# Designing a minibinder for an aminoalkylphosphonic acid N-acetyltransferase

The target is an aminoalkylphosphonic acid N-acetyltransferase from unclassified Bacteroidota.

Target sequence: MVKEITSDEDIFKCREAFLDLRPHIEAAAYPAILKSMINDGFKVVFIERDGKAVSVAGFWSGYKLHRGNYIYIDDLNTLPDYRKNGYAGMIMDWIIAYANQNKIDQIHLDSGVMRFDAHRFYLSKKFIISSHHFVLGKKQ

Starting binder: MSEKDKKVLEVILKYARNPYERELALLSFENKLDYYGEGMNIYQLAYNIKFLTGDEELFRKLMEVAQ

In silico complex, binder last:
Amino acid sequence: MVKEITSDEDIFKCREAFLDLRPHIEAAAYPAILKSMINDGFKVVFIERDGKAVSVAGFWSGYKLHRGNYIYIDDLNTLPDYRKNGYAGMIMDWIIAYANQNKIDQIHLDSGVMRFDAHRFYLSKKFIISSHHFVLGKKQ
Amino acid sequence: MSEKDKKVLEVILKYARNPYERELALLSFENKLDYYGEGMNIYQLAYNIKFLTGDEELFRKLMEVAQ
């Protein structure tokens, strides 16, 4: 049920779900951007319904001195009309199983401070809140 | 569970204002018990529960246990 992106067709199928989460990405640029990320090691898994990906997750893996072998989940989204079907849970369970199979030490993500339903979801998957995320952006 | 952990559980069950808050606090507590990494102690748990719930009274009661 959970599939990994392996083709340009899969990239195209995932566009609505990624653009729903990242509406600032121009639709015409999405395929090249995602393909470039995948070529750099980004992995994407998805659940397909009605000929399109209705739930997606994108993640990185690597090594950091204080985290060991890690996964960082960069994106996780289910299309609004397909929520409350357990798809996000299925994708998270897949990633956790993948991490166990590959001896990953930690799975990390950031969630916006106002994303209350997401926080409950991550807690239900055994995550803890470990630190705060700080960003330095350009000023206008 | 340590004696402080048992007191933390008692505080959550006694002072959580509603079922939603109780669930968030219990999940956070249970996940702490299973966590073996750095930086998760009763102080951090209390702050995390305050962030999740906004409940200042529960926070104060949890901090009393942490001390």

All structures and binding effects here are computational predictions, not experimental measurements.

## Variant 1

What happens when the starting binder takes Lys32Arg in helix 2 and Phe51Tyr in helix 3?

Result: The modelled interaction gets weaker, so the starting binder remains the current lead. Lys32 only grazes target Ile128, while Phe51 packs against target Val113, His119 and Ile129. An added hydroxyl may suit that largely nonpolar site poorly, but the variant has no reliable pose to show this.

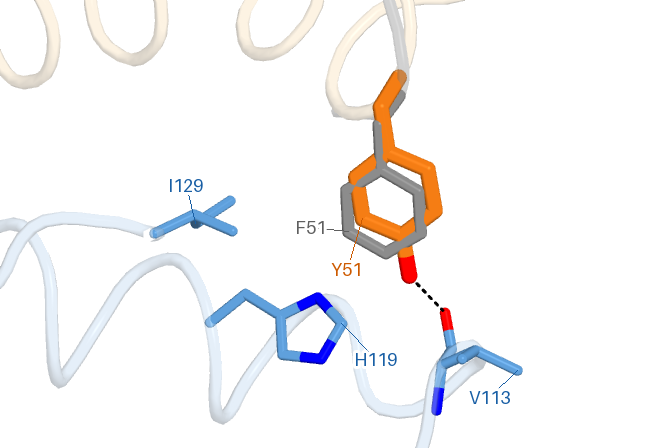
Phe51Tyr beside Val113, His119 and Ile129, with the old side chain gray, the new one orange and target residues blue. Each close-up shows one of several predicted models, with close polar atoms joined by dashes; a bond that most other predictions lack is treated as absent in the text.

## Variant 2

How do Leu24Met and Tyr35Phe, both in helix 2, affect the binder?

Result: The pair is predicted to be beneficial and is carried forward. Leu24 packs against target Arg120, and the longer, flexible methionine also reaches target Leu123. Phe35 keeps the tyrosine's contact with target Ile128 without a polar hydroxyl. Either mutation could supply the gain.

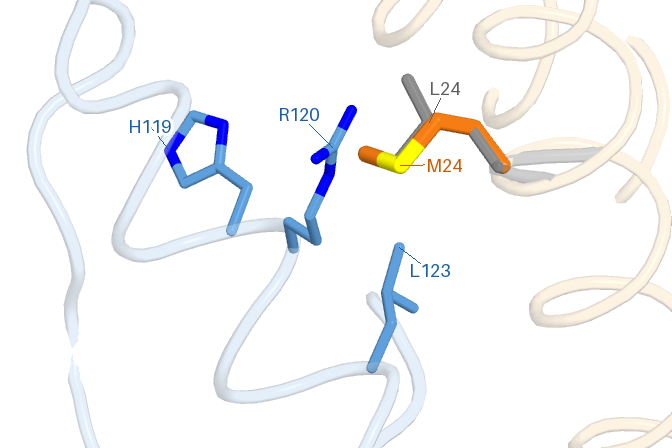
Leu24Met with target His119, Arg120 and Leu123.

## Variant 3

What follows from Leu27Tyr in helix 2 and Met40Ala in a loop?

Result: The modelled interaction gets much weaker, and the lead stands. Leu27 rests on target Leu123 and Met40 on target Ile128. The variant's placement is uncertain, but tyrosine may crowd the target helix, while alanine has little reach.

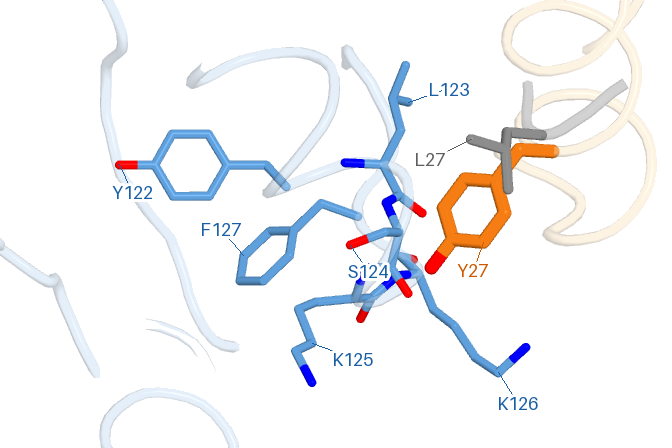
Leu27Tyr, overlaid on the earlier pose, near target Leu123, Ser124 and Lys126.

## Variant 4

What is the effect of Met24Gly with Phe51Leu?

Result: This combination is predicted to be strongly deleterious and is dropped. No dependable pose emerges. Glycine removes the side chain covering target Arg120 and Leu123 and tends to destabilize helices. Leucine offers less surface than phenylalanine to target Val113, His119 and Ile129.

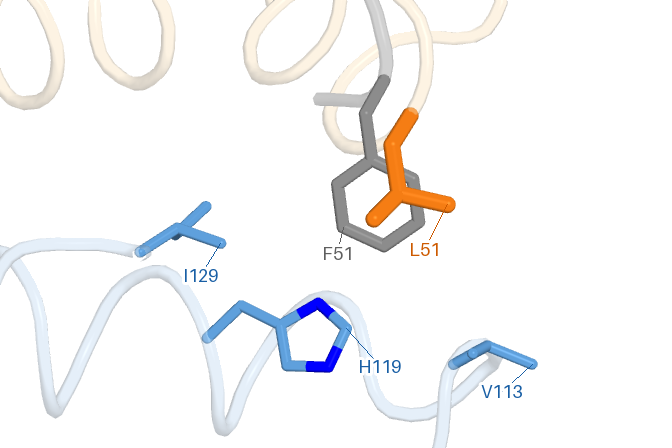
Phe51Leu with target Val113, His119 and Ile129.

## Variant 5

How does the lead respond to Lys32Val and, in helix 3, Leu52Ile?

Result: The predicted effect is neutral, so neither is kept. Val32 packs on target Ile128, which lysine only brushes, and Ile52 preserves leucine's hydrophobic contacts with target Leu123 and Ile129. Binder Tyr36 gains contact with Ile128 as Met40 loses it, and binder Gln44 hydrogen-bonds to the Ile129 backbone, without net benefit.

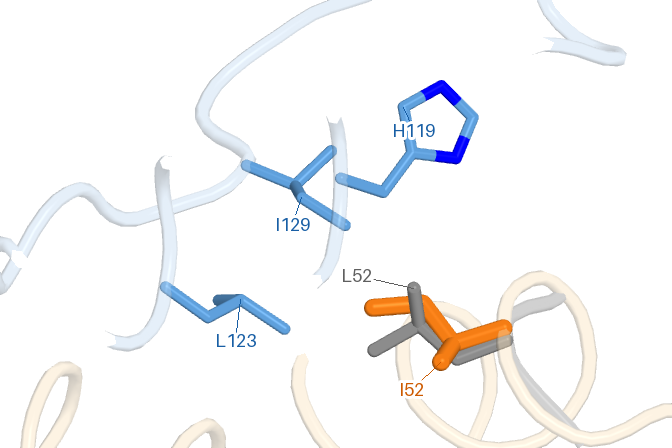
Leu52Ile with target His119, Leu123 and Ile129.

## Variant 6

What do Met24Tyr and Asn31Glu do in helix 2?

Result: They make the modelled interaction much weaker and are discarded. In the lead, Asn31 hydrogen-bonds to the backbone of target Leu123 and Phe127 and packs against target Lys126. Glutamate cannot donate hydrogen bonds as an amide does, and tyrosine may fit Met24's space poorly. With no trustworthy pose, both explanations are tentative.

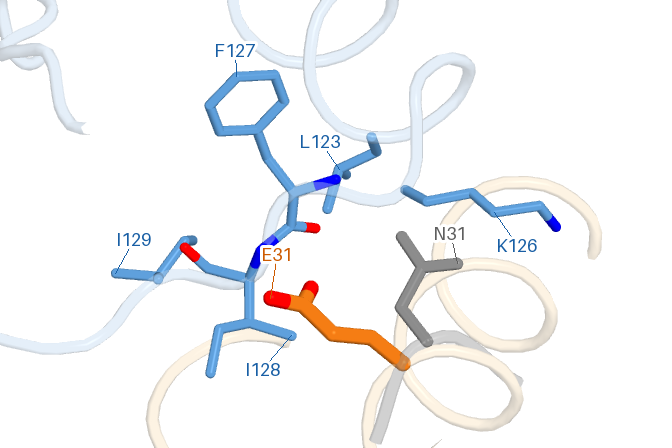
Asn31Glu, overlaid on the earlier pose, near target Leu123, Lys126 and Phe127.

## Variant 7

What comes of Ser28Gly in helix 2 and Leu52Gly in helix 3?

Result: The prediction is strongly deleterious, leaving the lead unchanged. Ser28 hardly meets target Leu123, but Leu52 packs against both it and target Ile129. The variant cannot be placed reliably, plausibly because glycine empties that hydrophobic site and loosens both helices.

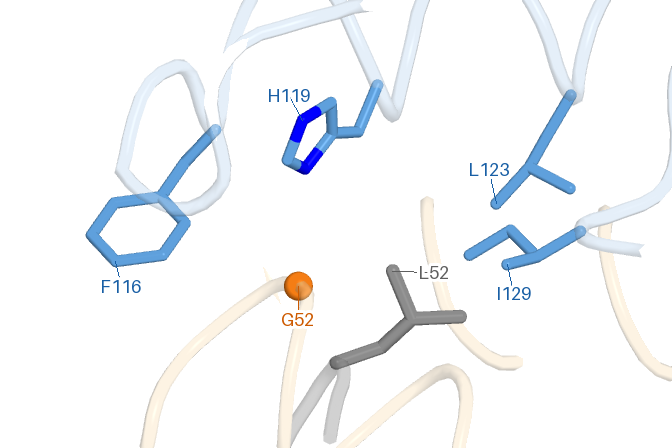
Leu52Gly with target Phe116, His119, Leu123 and Ile129.

## Variant 8

How does Met24Trp fare alongside Asn48Arg in helix 3?

Result: The modelled interaction weakens sharply, and neither is retained. Asn48 packs against target Ile129 and hydrogen-bonds to its backbone, a close fit that long, charged arginine may not reproduce. Tryptophan could also be too bulky beside target Arg120 and Leu123, though the pose is unresolved.

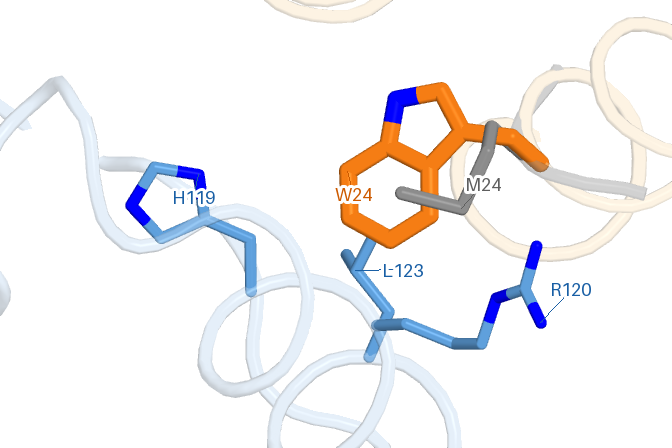
Met24Trp, overlaid on the earlier pose, with target His119, Arg120 and Leu123.

## Variant 9

What if Glu23Lys in helix 2 accompanies Phe51Leu?

Result: Together they are predicted to be highly deleterious, so the lead holds. Glu23 forms a salt bridge with target Arg120, and lysine would turn that attraction into repulsion. No convincing pose is found, and the loss of the Phe51 ring may contribute too.

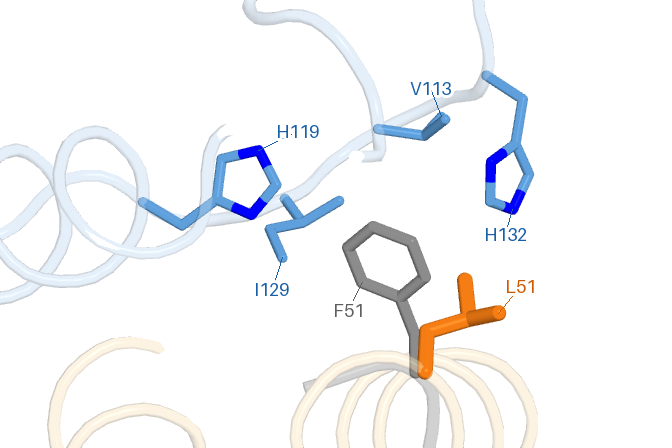
Phe51Leu with target Val113, His119, Ile129 and His132.

## Variant 10

What is the outcome of Leu27Met with Met40Lys?

Result: The modelled interaction gets much stronger, making this the current lead. Met27 keeps leucine's contact with target Leu123 and adds target Ser124, suggesting that an unbranched chain follows this helix well. Lys40 gives up methionine's packing on target Ile128 and finds no lasting partner.

Binder Tyr36 now packs on Ile128, and binder Gln44 hydrogen-bonds to the backbone of target Ile129. Both contacts also appear in the neutral variant 5, so they alone are unlikely to explain the gain.

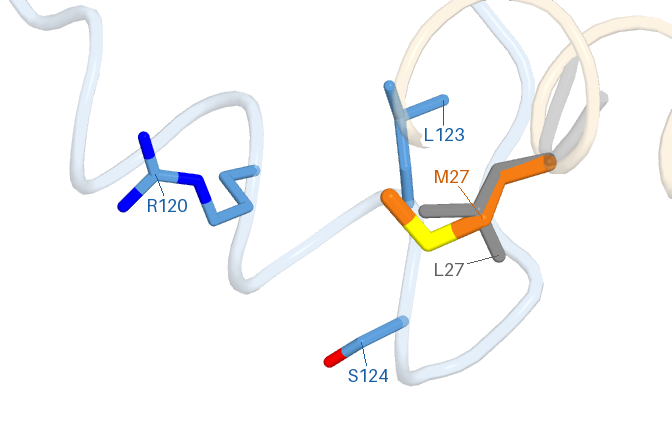
Leu27Met with target Arg120, Leu123 and Ser124.

## Variant 11

How do Phe35Tyr and Phe51Gln change the prediction?

Result: The modelled interaction becomes far weaker, and both are rejected. Tyr35 still packs on target Ile128 and adds a hydrogen bond to target Gln106. Gln51, however, only skims target Val113 and His132, losing the ring's packing on Val113, His119 and Ile129. That loss probably outweighs the new bond.

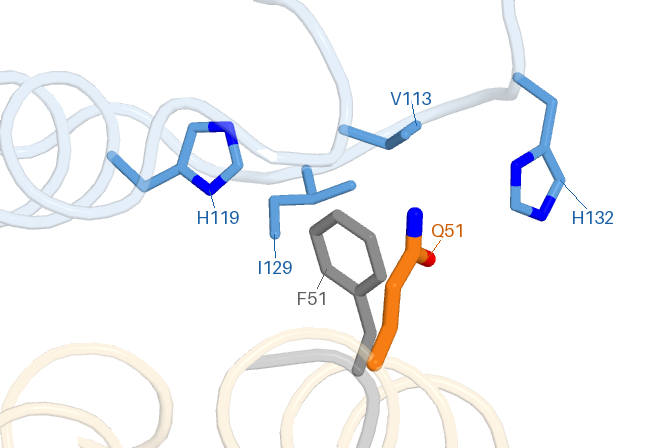
Phe51Gln with target Val113, His119, Ile129 and His132.

## Variant 12

What happens when Phe35Tyr is paired with Met27Ala?

Result: The pair is predicted to be deleterious and is not kept. Tyr35 again contacts target Ile128 and hydrogen-bonds to target Gln106. Where Met27 covers target Leu123 and Ser124, alanine only just reaches Leu123, so lost packing is the likelier cause.

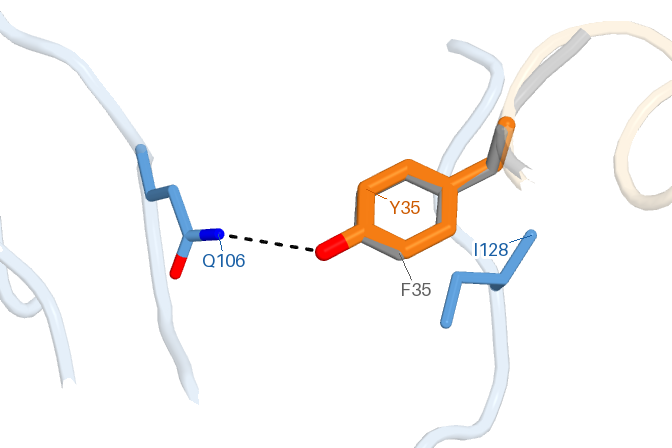
Phe35Tyr with target Gln106 and Ile128.

## Variant 13

What do Tyr20Trp and Asn31Gln, both in helix 2, bring?

Result: They bring a much weaker modelled interaction, and the lead stays. Tyr20 makes only glancing contact with target Phe116. Glutamine keeps Asn31's amide, but its extra carbon may misalign the hydrogen bonds to the backbone of target Leu123 and Phe127. The pose is too uncertain to confirm this or to clear tryptophan.

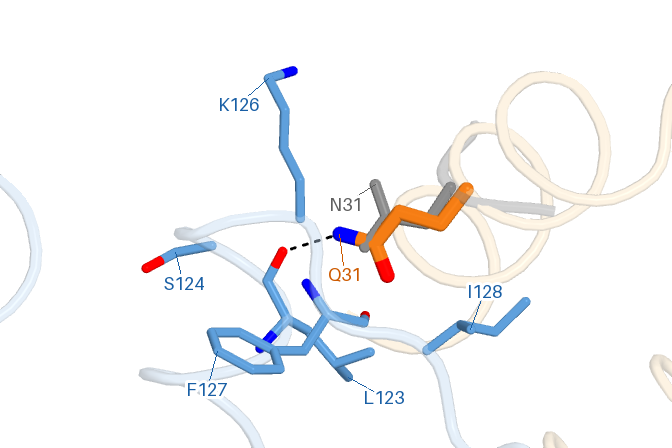
Asn31Gln near target Leu123, Lys126 and Phe127.

## Variant 14

How does the binder fare with Met27Phe and Phe35Gln?

Result: A strongly deleterious effect is predicted, so both are dropped. The variant has no well-defined pose. A rigid ring may not follow target Leu123 and Ser124 as methionine does, and polar glutamine is probably a poorer cover for target Ile128.

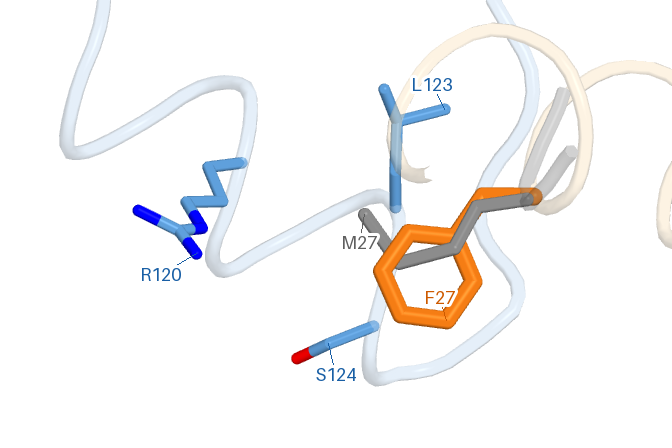
Met27Phe with target Arg120, Leu123 and Ser124.

## Variant 15

What results from Glu23Trp with Asn31Leu?

Result: The modelled interaction is greatly weakened, and the lead is unchanged. Tryptophan cannot form Glu23's salt bridge with target Arg120. Leucine resembles asparagine in size, but its side chain cannot hydrogen-bond to the target backbone. Either loss could explain why no credible pose appears.

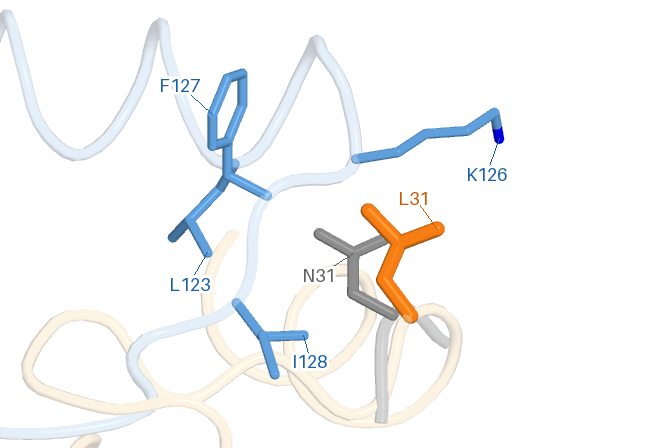
Asn31Leu, overlaid on the earlier pose, near target Leu123, Lys126 and Phe127.

## Variant 16

What is the effect of Asn31Ser with Asn48Met?

Result: These mutations are predicted to be very deleterious and are set aside. Both replace amides that bond to the target backbone. Serine may be too short to bridge target Leu123 and Phe127, and methionine offers target Ile129 packing without an amide. The variant's position on the target remains uncertain.

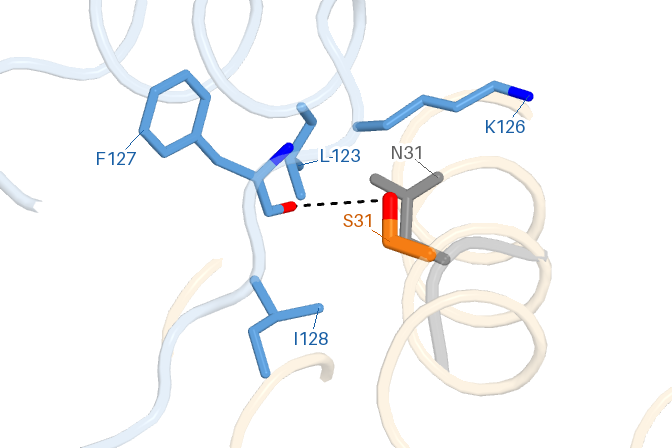
Asn31Ser near target Leu123, Lys126 and Phe127.

## Variant 17

How do Met27Gln and Phe51Tyr perform together?

Result: The modelled interaction gets far weaker, so neither is adopted. Gln27 still packs on target Leu123 and Ser124. Tyr51 keeps the phenylalanine's partners and adds a hydrogen bond to the backbone of target Val113, while binder Met24 and Leu52 lose contacts they have with target His119 in the lead. These shifts hardly explain so large a drop, though burying polar groups may cost more than the new bond repays.

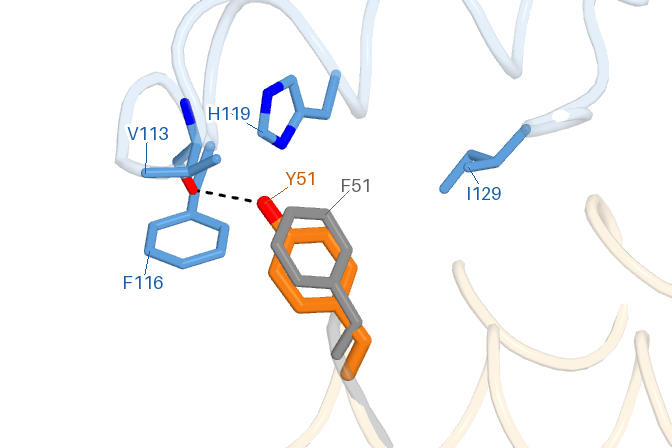
Phe51Tyr with target Val113, Phe116, His119 and Ile129.

## Variant 18

What follows from Arg22Lys and Lys32Glu in helix 2?

Result: The pair is predicted to be beneficial and becomes the current lead. Neither residue at binder position 22 holds a contact with the target. Glu32 packs against target Ile128, which lysine only brushes, while binder Leu52 loses target His119. Val32 makes the same Ile128 contact in the neutral variant 5, so packing does not clearly explain the gain. The charge reversal might help, but no new salt bridge to the target appears.

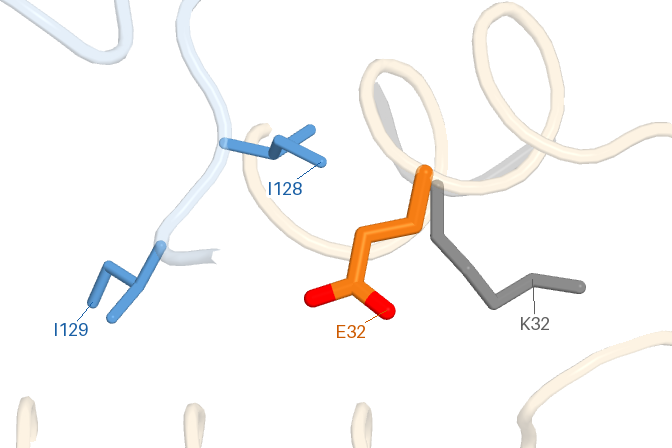
Lys32Glu with target Ile128 and Ile129.

## Variant 19

What do Asp5Ser in helix 1 and Asp55Asn in a loop do?

Result: The modelled interaction is essentially unchanged, and the lead is retained. Neither position keeps contact with the target before or after mutation, which probably explains why removing these charges matters little.

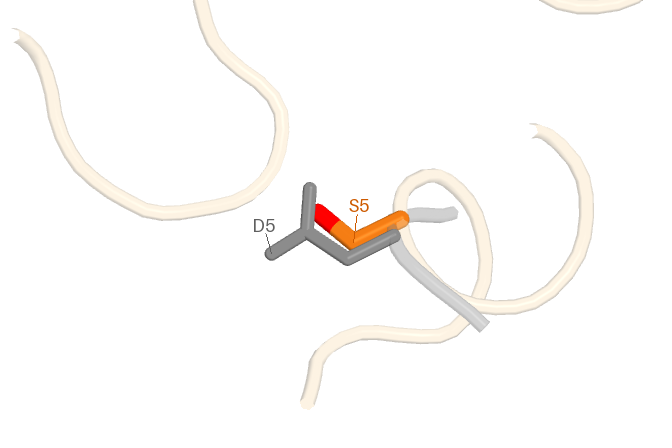
Asp5Ser, with no target residue close enough to be drawn.

## What this target wants from a binder

The best design is variant 18, which carries Arg22Lys, Leu24Met, Leu27Met, Lys32Glu, Tyr35Phe and Met40Lys. Its interface is confidently modelled, and its predicted interaction is much stronger than the starting binder's.

Final binder: MSEKDKKVLEVILKYARNPYEKEMALMSFENELDFYGEGKNIYQLAYNIKFLTGDEELFRKLMEVAQ

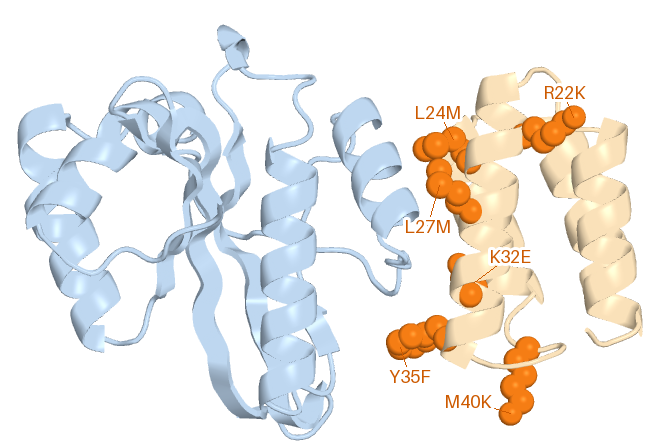
The final complex, with the target pale blue, the binder pale orange and side chains that differ from the start shown as orange spheres.

Because mutations come in pairs, each residue's role is an inference. Along the target helix bearing Arg120, Leu123 and Ser124, the predictions favor an acidic Glu23 for the salt bridge and flexible, nonpolar methionines at binder positions 24 and 27.

Along the adjoining target loop, they favor amides that bond to the backbone: Asn31 to Phe127 and the helix's Leu123, and Gln44 and Asn48 to Ile129. Binder Glu32, Phe35 and Tyr36 cover target Ile128. Phenylalanine is preferred at position 51, against target Val113, His119 and Ile129, with leucine or isoleucine at 52, against target Leu123 and Ile129.

The predictions disfavor variants that lose the acid at binder position 23, put aromatic rings or tiny residues at 24 or 27, make 27 polar, replace Asn31, Asn48 or Phe51, or put glycine at 52. An extra hydrogen bond does not appear to compensate for disturbed hydrophobic packing.